# Reshaping a minibinder against D-ribose pyranase

The surface that this minibinder covered on bacterial D-ribose pyranase was mostly helical, a nonpolar patch bordered by charged and polar side chains. The binder itself had 94 residues and three helices.

Target sequence: MRLPSVIEDIVRLIGHGKAMQLVAEFGGQDLRIPKTDQSDTWAAIEEVIGAEAMKILAAEYGGTEPVYIAMCFKAMKADRNRRMITRYDSLIKEGHTGRGAVSVIVREFRPISYRQVETIINAPTPGPSAMIEQAQLF

Starting design: SGEAEEIRREEEELIALVKEDIDNGLEQFRQVLESTKDPEKWSEAKIEFLYVVYLMEKQWAAKAKERGWSPEFTRKFNAVIEEAMRRLEELYAQ

Predicted complex (target, then binder):
Amino acid sequence: MRLPSVIEDIVRLIGHGKAMQLVAEFGGQDLRIPKTDQSDTWAAIEEVIGAEAMKILAAEYGGTEPVYIAMCFKAMKADRNRRMITRYDSLIKEGHTGRGAVSVIVREFRPISYRQVETIINAPTPGPSAMIEQAQLF
Amino acid sequence: SGEAEEIRREEEELIALVKEDIDNGLEQFRQVLESTKDPEKWSEAKIEFLYVVYLMEKQWAAKAKERGWSPEFTRKFNAVIEEAMRRLEELYAQ
């Protein structure tokens, strides 16, 4: 029998949507789940996943050792790059020069270099996250 | 009408793109399952796929408010997502 990761267990407890909200907000860190609702940490997590999901999470993980919240590096990077490409196309349609558009993107998506942005906007569109940005084109 | 037909065309195009992204994501997941037997790598790949699905659902929900997607499109989108989850579990069980 394979032991599930903490995030897989959280998906089972509160559903994939709320679990992924935790990943989006707290990814890459060790998160101590509070046992009671008297802490700033409880309020911060509750704001993300809602009161009912927070109660379920605390019932299972409250007062335990910190749990590592997965960082979906590939998916987050692909999504960021698609947002940059969409933003670039929009800026060009607004009348920006290519160099002007890249400068805007560098500031909006920092930390990132001008050269990295140029590489991203000239690359082929990544596969699995393409739909997120393309849905904005309808 | 012309507007209603345009919306229906957009819905059909989006469904096809969602299915394509799901197929690509499941193929990437399948490749991970074949390339390693490390359960941590399998879990990581599964969670990455779930995050992509979450982003698709989030963007769909935002566009639903803006575009007023039909009840039929809502059912189709939900069915595609449900099928994706089933296919993920089938691959994971192999």
């Amino acid at each position: 029998m394979r032991l599930p990761s903490v995030i897989e267990d959280i998906v089972r407890l509160i559903g994939h949507g709320k679990a992924m909200q935790l990943v989006a907000e707290f990814g890459g860190q060790d998160l101590r789940i509070p046992k009671t609702d008297q802490s700033d940490t409880w309020a911060a997590i509750e704001e993300v996943i809602g009161a009912e999901a927070m109660k379920i999470l605390a019932a299972e993980y409250g007062g335990t050792e910190p749990v590592y919240i997965a960082m979906c590096f590939k998916a987050m990077k692909a999504d960021r790059n698609r947002r940059m490409i969409t933003r670039y196309d929009s800026l060009i349609k607004e009348g920006h020069t290519g160099r002007g558009a890249v400068s805007v993107i560098v500031r909006e998506f920092r930390p990132i270099s001008y050269r990295q942005v140029e590489t991203i906007i000239n690359a082929p569109t990544p596969g699995p996250s393409a739909m997120i940005e393309q849905a904005q084109l309808f | 009408s012309g507007e209603a037909e345009e919306i229906r065309r957009e819905e059909e195009e989006l469904i096809a793109l969602v299915k394509e992204d799901i197929d690509n994501g499941l193929e990437q997941f399948r490749q991970v399952l074949e390339s390693t037997k490390d359960p941590e790598k399998w879990s990581e790949a599964k969670i990455e796929f779930l995050y992509v699905v979450y982003l698709m659902e989030k963007q769909w929900a935002a566009k639903a408010k803006e575009r007023g997607w039909s009840p039929e499109f809502t059912r189709k989108f939900n069915a595609v997502i449900e099928e994706a989850m089933r296919r993920l579990e089938e691959l994971y069980a192999q």

Nothing was tested at the bench: the structures and all changes in binding were computed predictions.

At the start, the binder's second helix made most of the contacts, laying Leu50, Tyr51 and Tyr54 against target Met20. Each round made one or more replacements in the template, meaning the best design so far, and was compared with it.

## Round 1: G25A, E48N and K63R

Together, G25A in the first helix and E48N and K63R in the second left predicted binding about unchanged. Binder Glu48 had hydrogen-bonded to the backbone of target Lys74 and Ala75, while Gly25 and Lys63 had made little or no contact. The variant could not be placed reliably, so whether asparagine kept those bonds was unclear. The starting design remained the template.

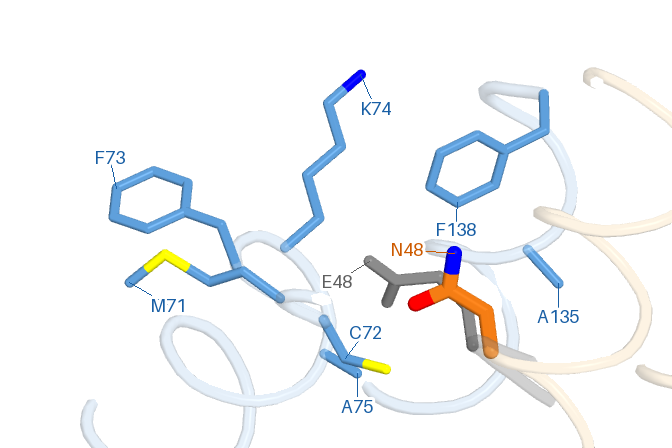
E48N near target Cys72, Lys74 and Ala75, with the old side chain gray, the new one orange and target residues blue. Only one of the repeated predictions is pictured each time, with dashes for its possible hydrogen bonds; the text goes by what most predictions agree on, which may be fewer bonds.

## Round 2: E57R

The charge reversal E57R, in the second helix, ranked lower. Binder Glu57 had rested against target His16 and hydrogen-bonded to it. No dependable pose emerged, but an arginine side chain cannot accept hydrogen bonds as a carboxylate does, which may explain the loss.

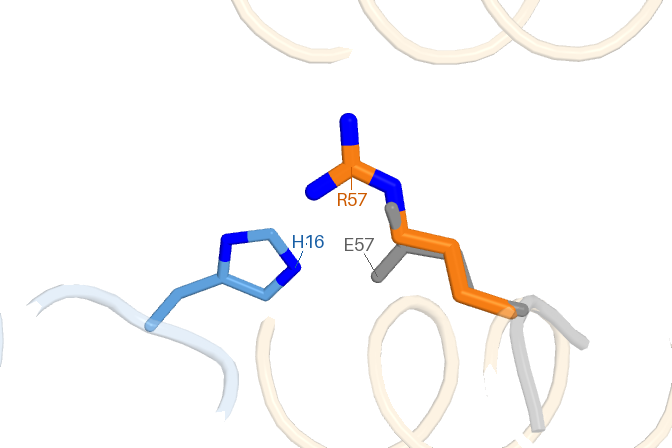
E57R beside target His16, with the variant laid onto the earlier pose.

## Round 3: E48W

Predicted affinity decreased with E48W. Besides its backbone hydrogen bonds, the binder's glutamate had lain against target Cys72 and Lys74. A bulky indole probably suited that site poorly, although the variant's placement was too uncertain to show it.

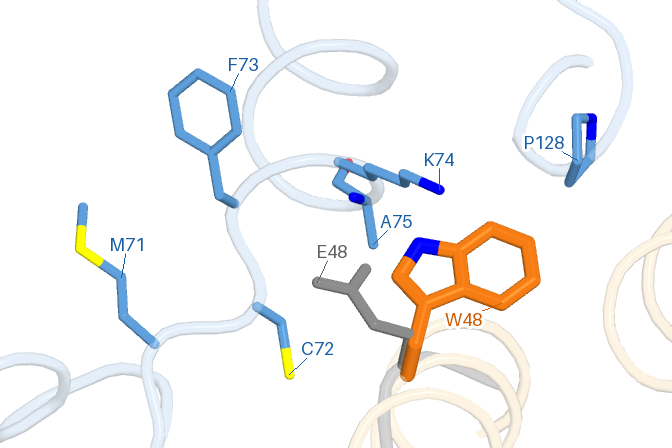
E48W laid onto the earlier pose, near target Cys72, Lys74 and Ala75.

## Round 4: E48F, V53Q and E57T

Combining E48F, V53Q and E57T in the second helix reduced predicted binding. Binder Val53 had only grazed target His16, so losing two hydrogen-bonding glutamates seemed the likelier cause. With three replacements and no trustworthy pose, none could be singled out.

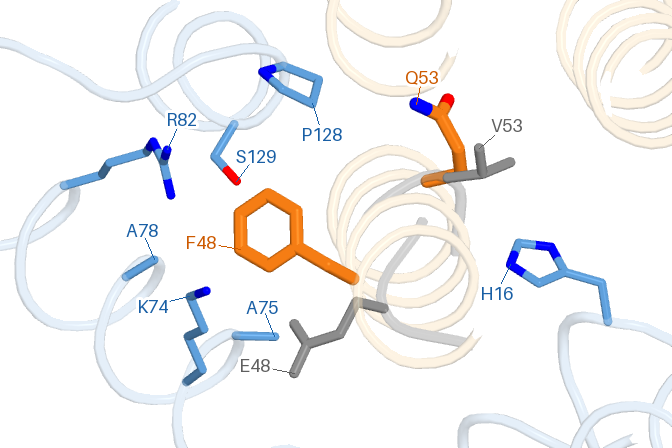
E48F and V53Q, with target residues including His16, Lys74 and Ala75.

## Round 5: M56W

With M56W, in the second helix, predicted affinity increased greatly. The methionine had only brushed target Ile132, whereas the tryptophan settled against Pro128 in a target loop. Flat aromatic faces pair well with proline rings, and this probably gave the binder an extra anchor. Binder Ser43 lost its hydrogen bond to target Glu8, yet the variant became the template.

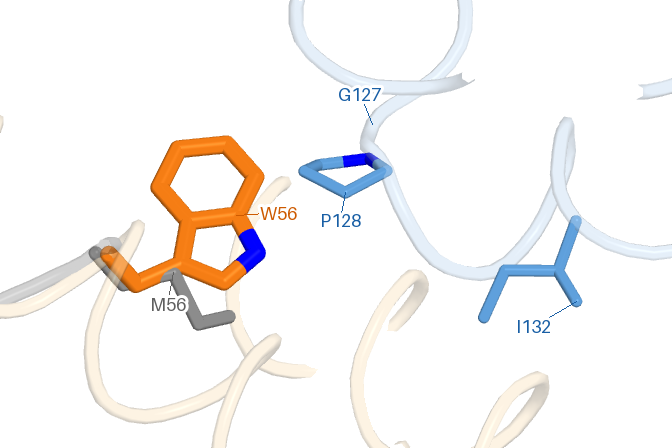
M56W with target Gly127, Pro128 and Ile132.

## Round 6: N24K, Y51S and V52A

The variant carrying N24K, Y51S and V52A ranked far lower. Binder Tyr51 had spanned target Met20, Val23, Ala24, Cys72, Ala75 and Met76, but serine reached only Met76. On the first helix, Lys24 did not keep the asparagine's contact with target Ser129, and binder position 52 moved from target Pro128 to Met131 as the pose shifted. Taking the ring off the nonpolar patch was a plausible cause, though it was not tested alone.

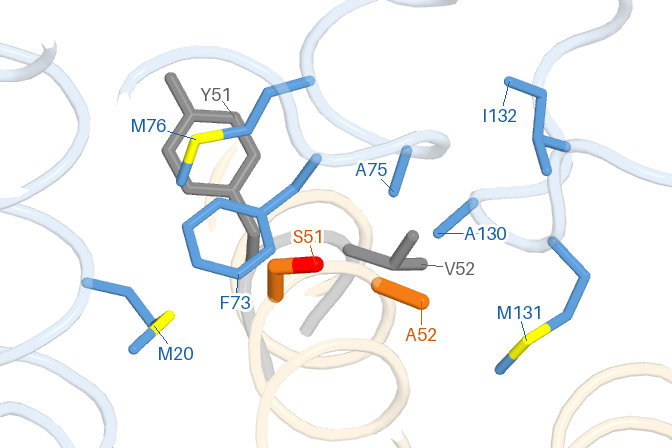
Y51S and V52A, with target residues including Met20, Met76 and Met131.

## Round 7: L50I

Predicted binding was sharply reduced by L50I, in the second helix. Leucine had touched target Met20, while isoleucine met target Pro111 in a different binding arrangement. The two side chains are equal in size, but isoleucine branches closer to the backbone. That might have disturbed the fit in this template, though the contacts did not explain so large a change.

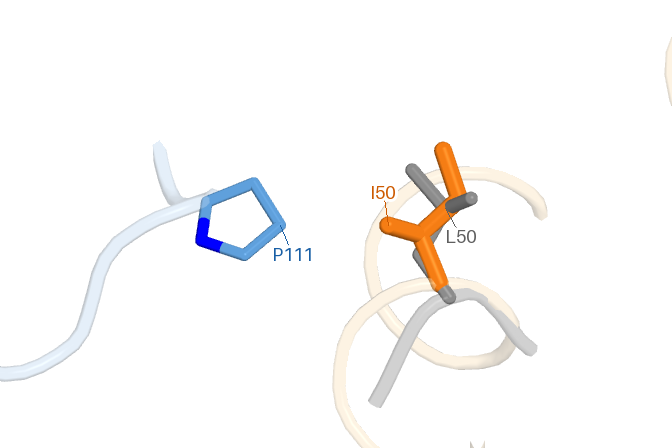
L50I and target Pro111, with the old binder laid onto the new pose.

## Round 8: I47V

One helical turn away, I47V ranked about the same. Isoleucine had contacted target Ile7 and Ala70, and valine contacted Ile7 and Met20, while binder Trp56 also reached target Gly127. The site apparently tolerated a slightly smaller nonpolar group, but the replacement was not carried forward.

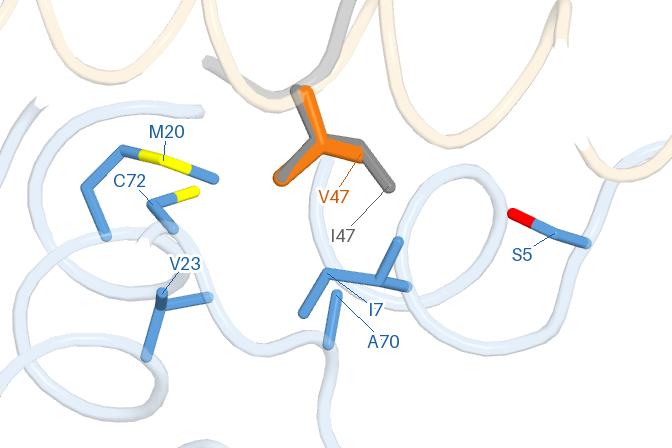
I47V among target residues including Ile7, Met20 and Ala70.

## Round 9: E57P

E57P brought a large decrease in predicted affinity. Proline could not supply the glutamate's hydrogen bond to target His16, and it also tends to distort helices. Either could have contributed, and the model found no convincing pose.

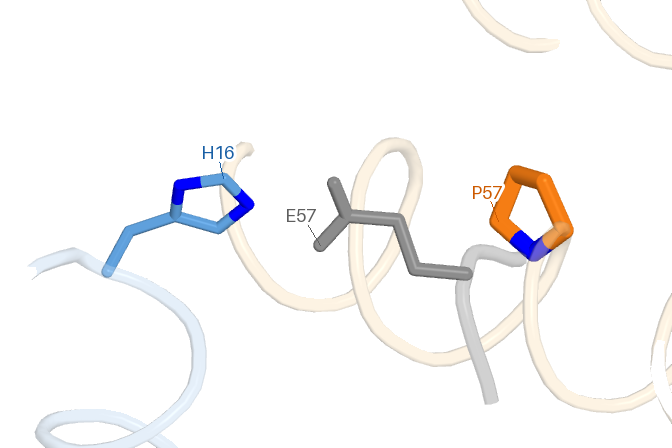
E57P beside target His16, overlaid on the earlier pose.

## Round 10: E57A

With E57A, the design ranked far below the template. Its placement was again uncertain, but alanine is comfortable in helices, so backbone distortion was an unlikely explanation here. Arginine, proline and alanine all removed the carboxylate facing target His16, which pointed to that interaction as the shared loss.

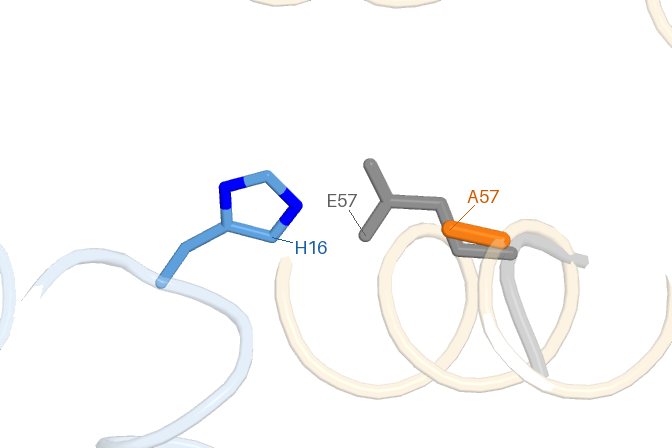
E57A and target His16, with the variant set onto the earlier pose.

## Round 11: Y51F

Predicted binding was essentially unchanged by Y51F. Phenylalanine covered the same target residues as tyrosine, suggesting that the ring mattered more than its hydroxyl. Nearby, target His16 now leaned on binder Leu50 instead of Glu57. The template kept its tyrosine.

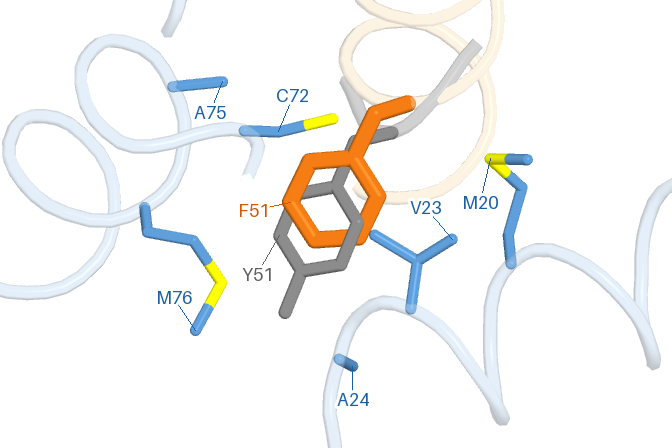
Y51F with target Met20, Val23, Ala24, Cys72, Ala75 and Met76.

## Round 12: L50I, Y54F and L55A

When L50I, Y54F and L55A were made together, predicted affinity decreased steeply. The binder adopted another pose, with Ile50 on target Pro111. Phe54 lost the tyrosine's contacts with target Met20 and Gln21, and Ala55 merely skimmed target Met76, whereas leucine had met Asp79 and Pro128. Because L50I alone had behaved similarly, the other two replacements could not be judged.

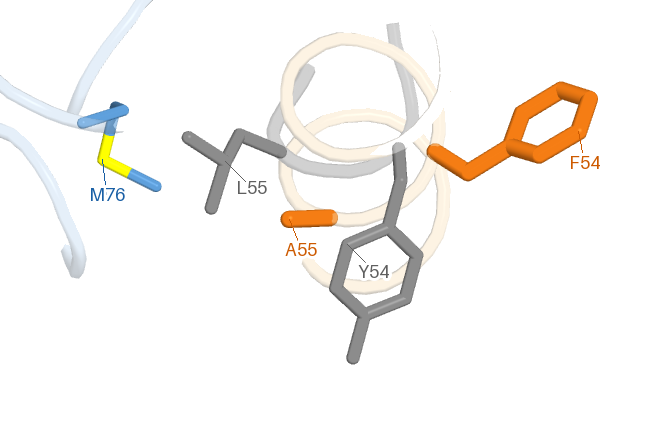
L55A and Y54F with target Met76, the old binder laid onto the new pose.

## Round 13: D21K, S43A and Y92F

D21K, S43A and Y92F, one in each helix, together reduced predicted binding. All three original side chains had made hydrogen bonds: Asp21 to target Ser129, Ser43 to target Ser5, and Tyr92 to target Glu8. Alanine and phenylalanine lacked the necessary hydroxyls, and the lysine engaged target Gln134, Gln136 and Leu137 instead. The pose shifted, and binder Tyr51 lost target Val23 and Cys72, so these polar contacts may collectively have helped align the binder.

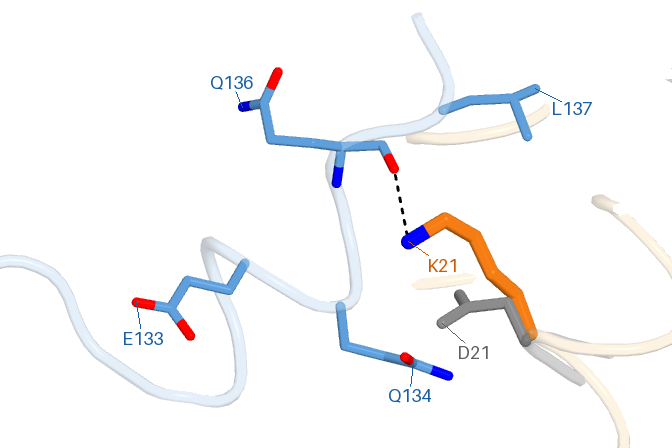
D21K near target Gln134, Gln136 and Leu137, with the old binder laid onto the new pose.

## Round 14: D21K, K46L and E57L

The combination of D21K, K46L and E57L ranked much lower. It removed the aspartate bonded to target Ser129, the lysine forming a salt bridge with target Glu8, and the glutamate paired with target His16. No pose could be assigned with confidence. Losing binder Glu57 might have sufficed, leaving the cost of the other replacements unknown.

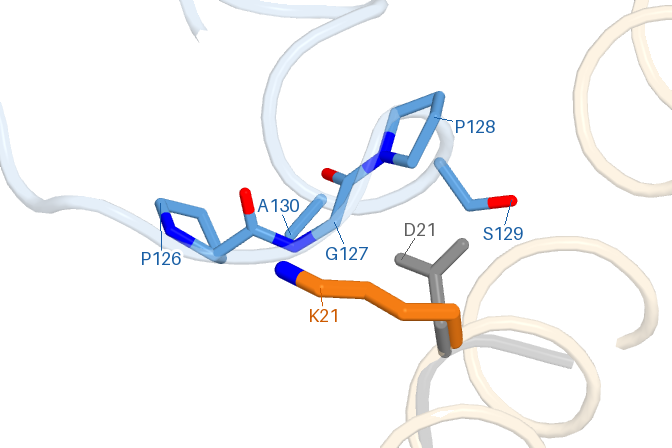
D21K laid onto the earlier pose, beside target Pro126 through Ala130.

## Round 15: S43Q, L50I and Y51M

Predicted binding was greatly reduced with S43Q, L50I and Y51M. These replacements lengthened the side chain bonded to target Ser5, changed the branching beside target Met20, and exchanged the central ring for a flexible chain. Without a reliable structure, their effects could not be separated.

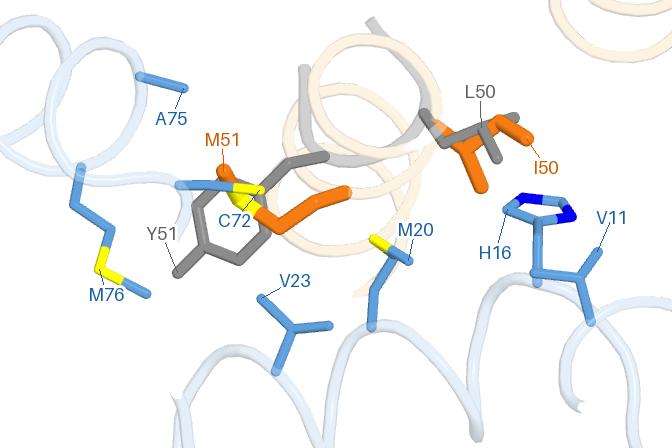
Y51M and L50I laid onto the earlier pose, near target Met20, Val23 and Met76.

## Round 16: L50I, Y92Q and Q94Y

Predicted affinity increased with L50I, Y92Q and Q94Y, and all three were kept. This time binder Ile50 stayed on target Met20, and binder Ser43 regained its hydrogen bond to target Glu8. Near the binder's end, Gln92 gave up the tyrosine's hydrogen bonds to target Arg2 and Glu8. Terminal Tyr94 found no lasting partner, where glutamine had just grazed that arginine.

These contacts did not readily explain the gain. Since L50I alone had ranked far lower, its effect appeared to depend on one or both accompanying replacements.

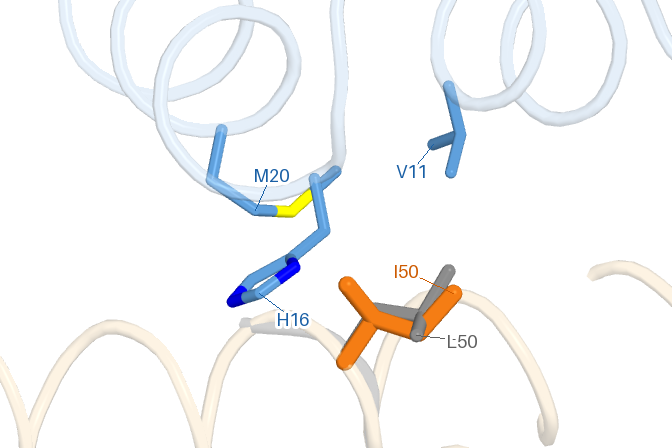
L50I with target Val11, His16 and Met20.

## M56W, L50I, Y92Q and Q94Y together

The best design overall came from round 16. It carried these four replacements, ranked far higher than the start and had a confidently predicted interface.

Final design: SGEAEEIRREEEELIALVKEDIDNGLEQFRQVLESTKDPEKWSEAKIEFIYVVYLWEKQWAAKAKERGWSPEFTRKFNAVIEEAMRRLEELQAY

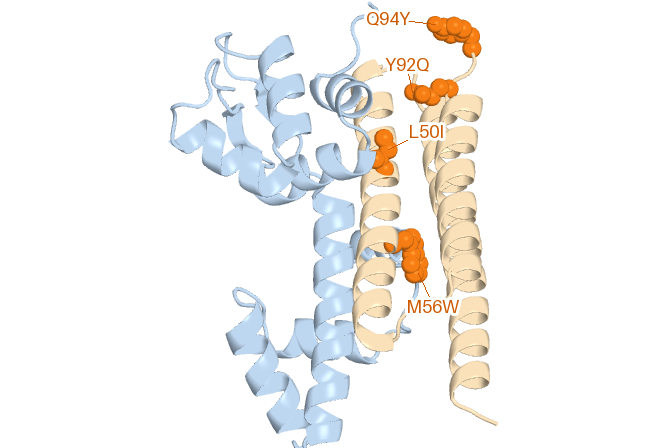
The whole final complex, with the target pale blue, the binder pale orange and side chains that differ from the start as orange spheres.

So what did this target want from a binder? The predictions favored a nonpolar face on the second helix, centered on target Met20. At binder position 51 that meant an aromatic ring, either tyrosine or phenylalanine, and at 47 either isoleucine or valine. Tyr54 and Leu55 extended this face, though neither was varied alone. Tryptophan at 56, against target Gly127 and Pro128, was the only single replacement that improved predicted binding.

Around that face, the predictions favored polar partners: glutamate at 57 for target His16 and, less firmly, glutamate at 48 for the backbone of target Lys74 and Ala75, where asparagine was tolerated in one combination. Binder Asp21, Ser43 and Lys46 paired with target Ser129, Ser5 and Glu8, although the case for keeping them rested on combined replacements.

The predictions disfavored removing the carboxylate at 57, putting a bulky aromatic at 48, and combinations that stripped the ring from 51. At 50, leucine was the safer choice, with isoleucine favored only alongside Y92Q and Q94Y.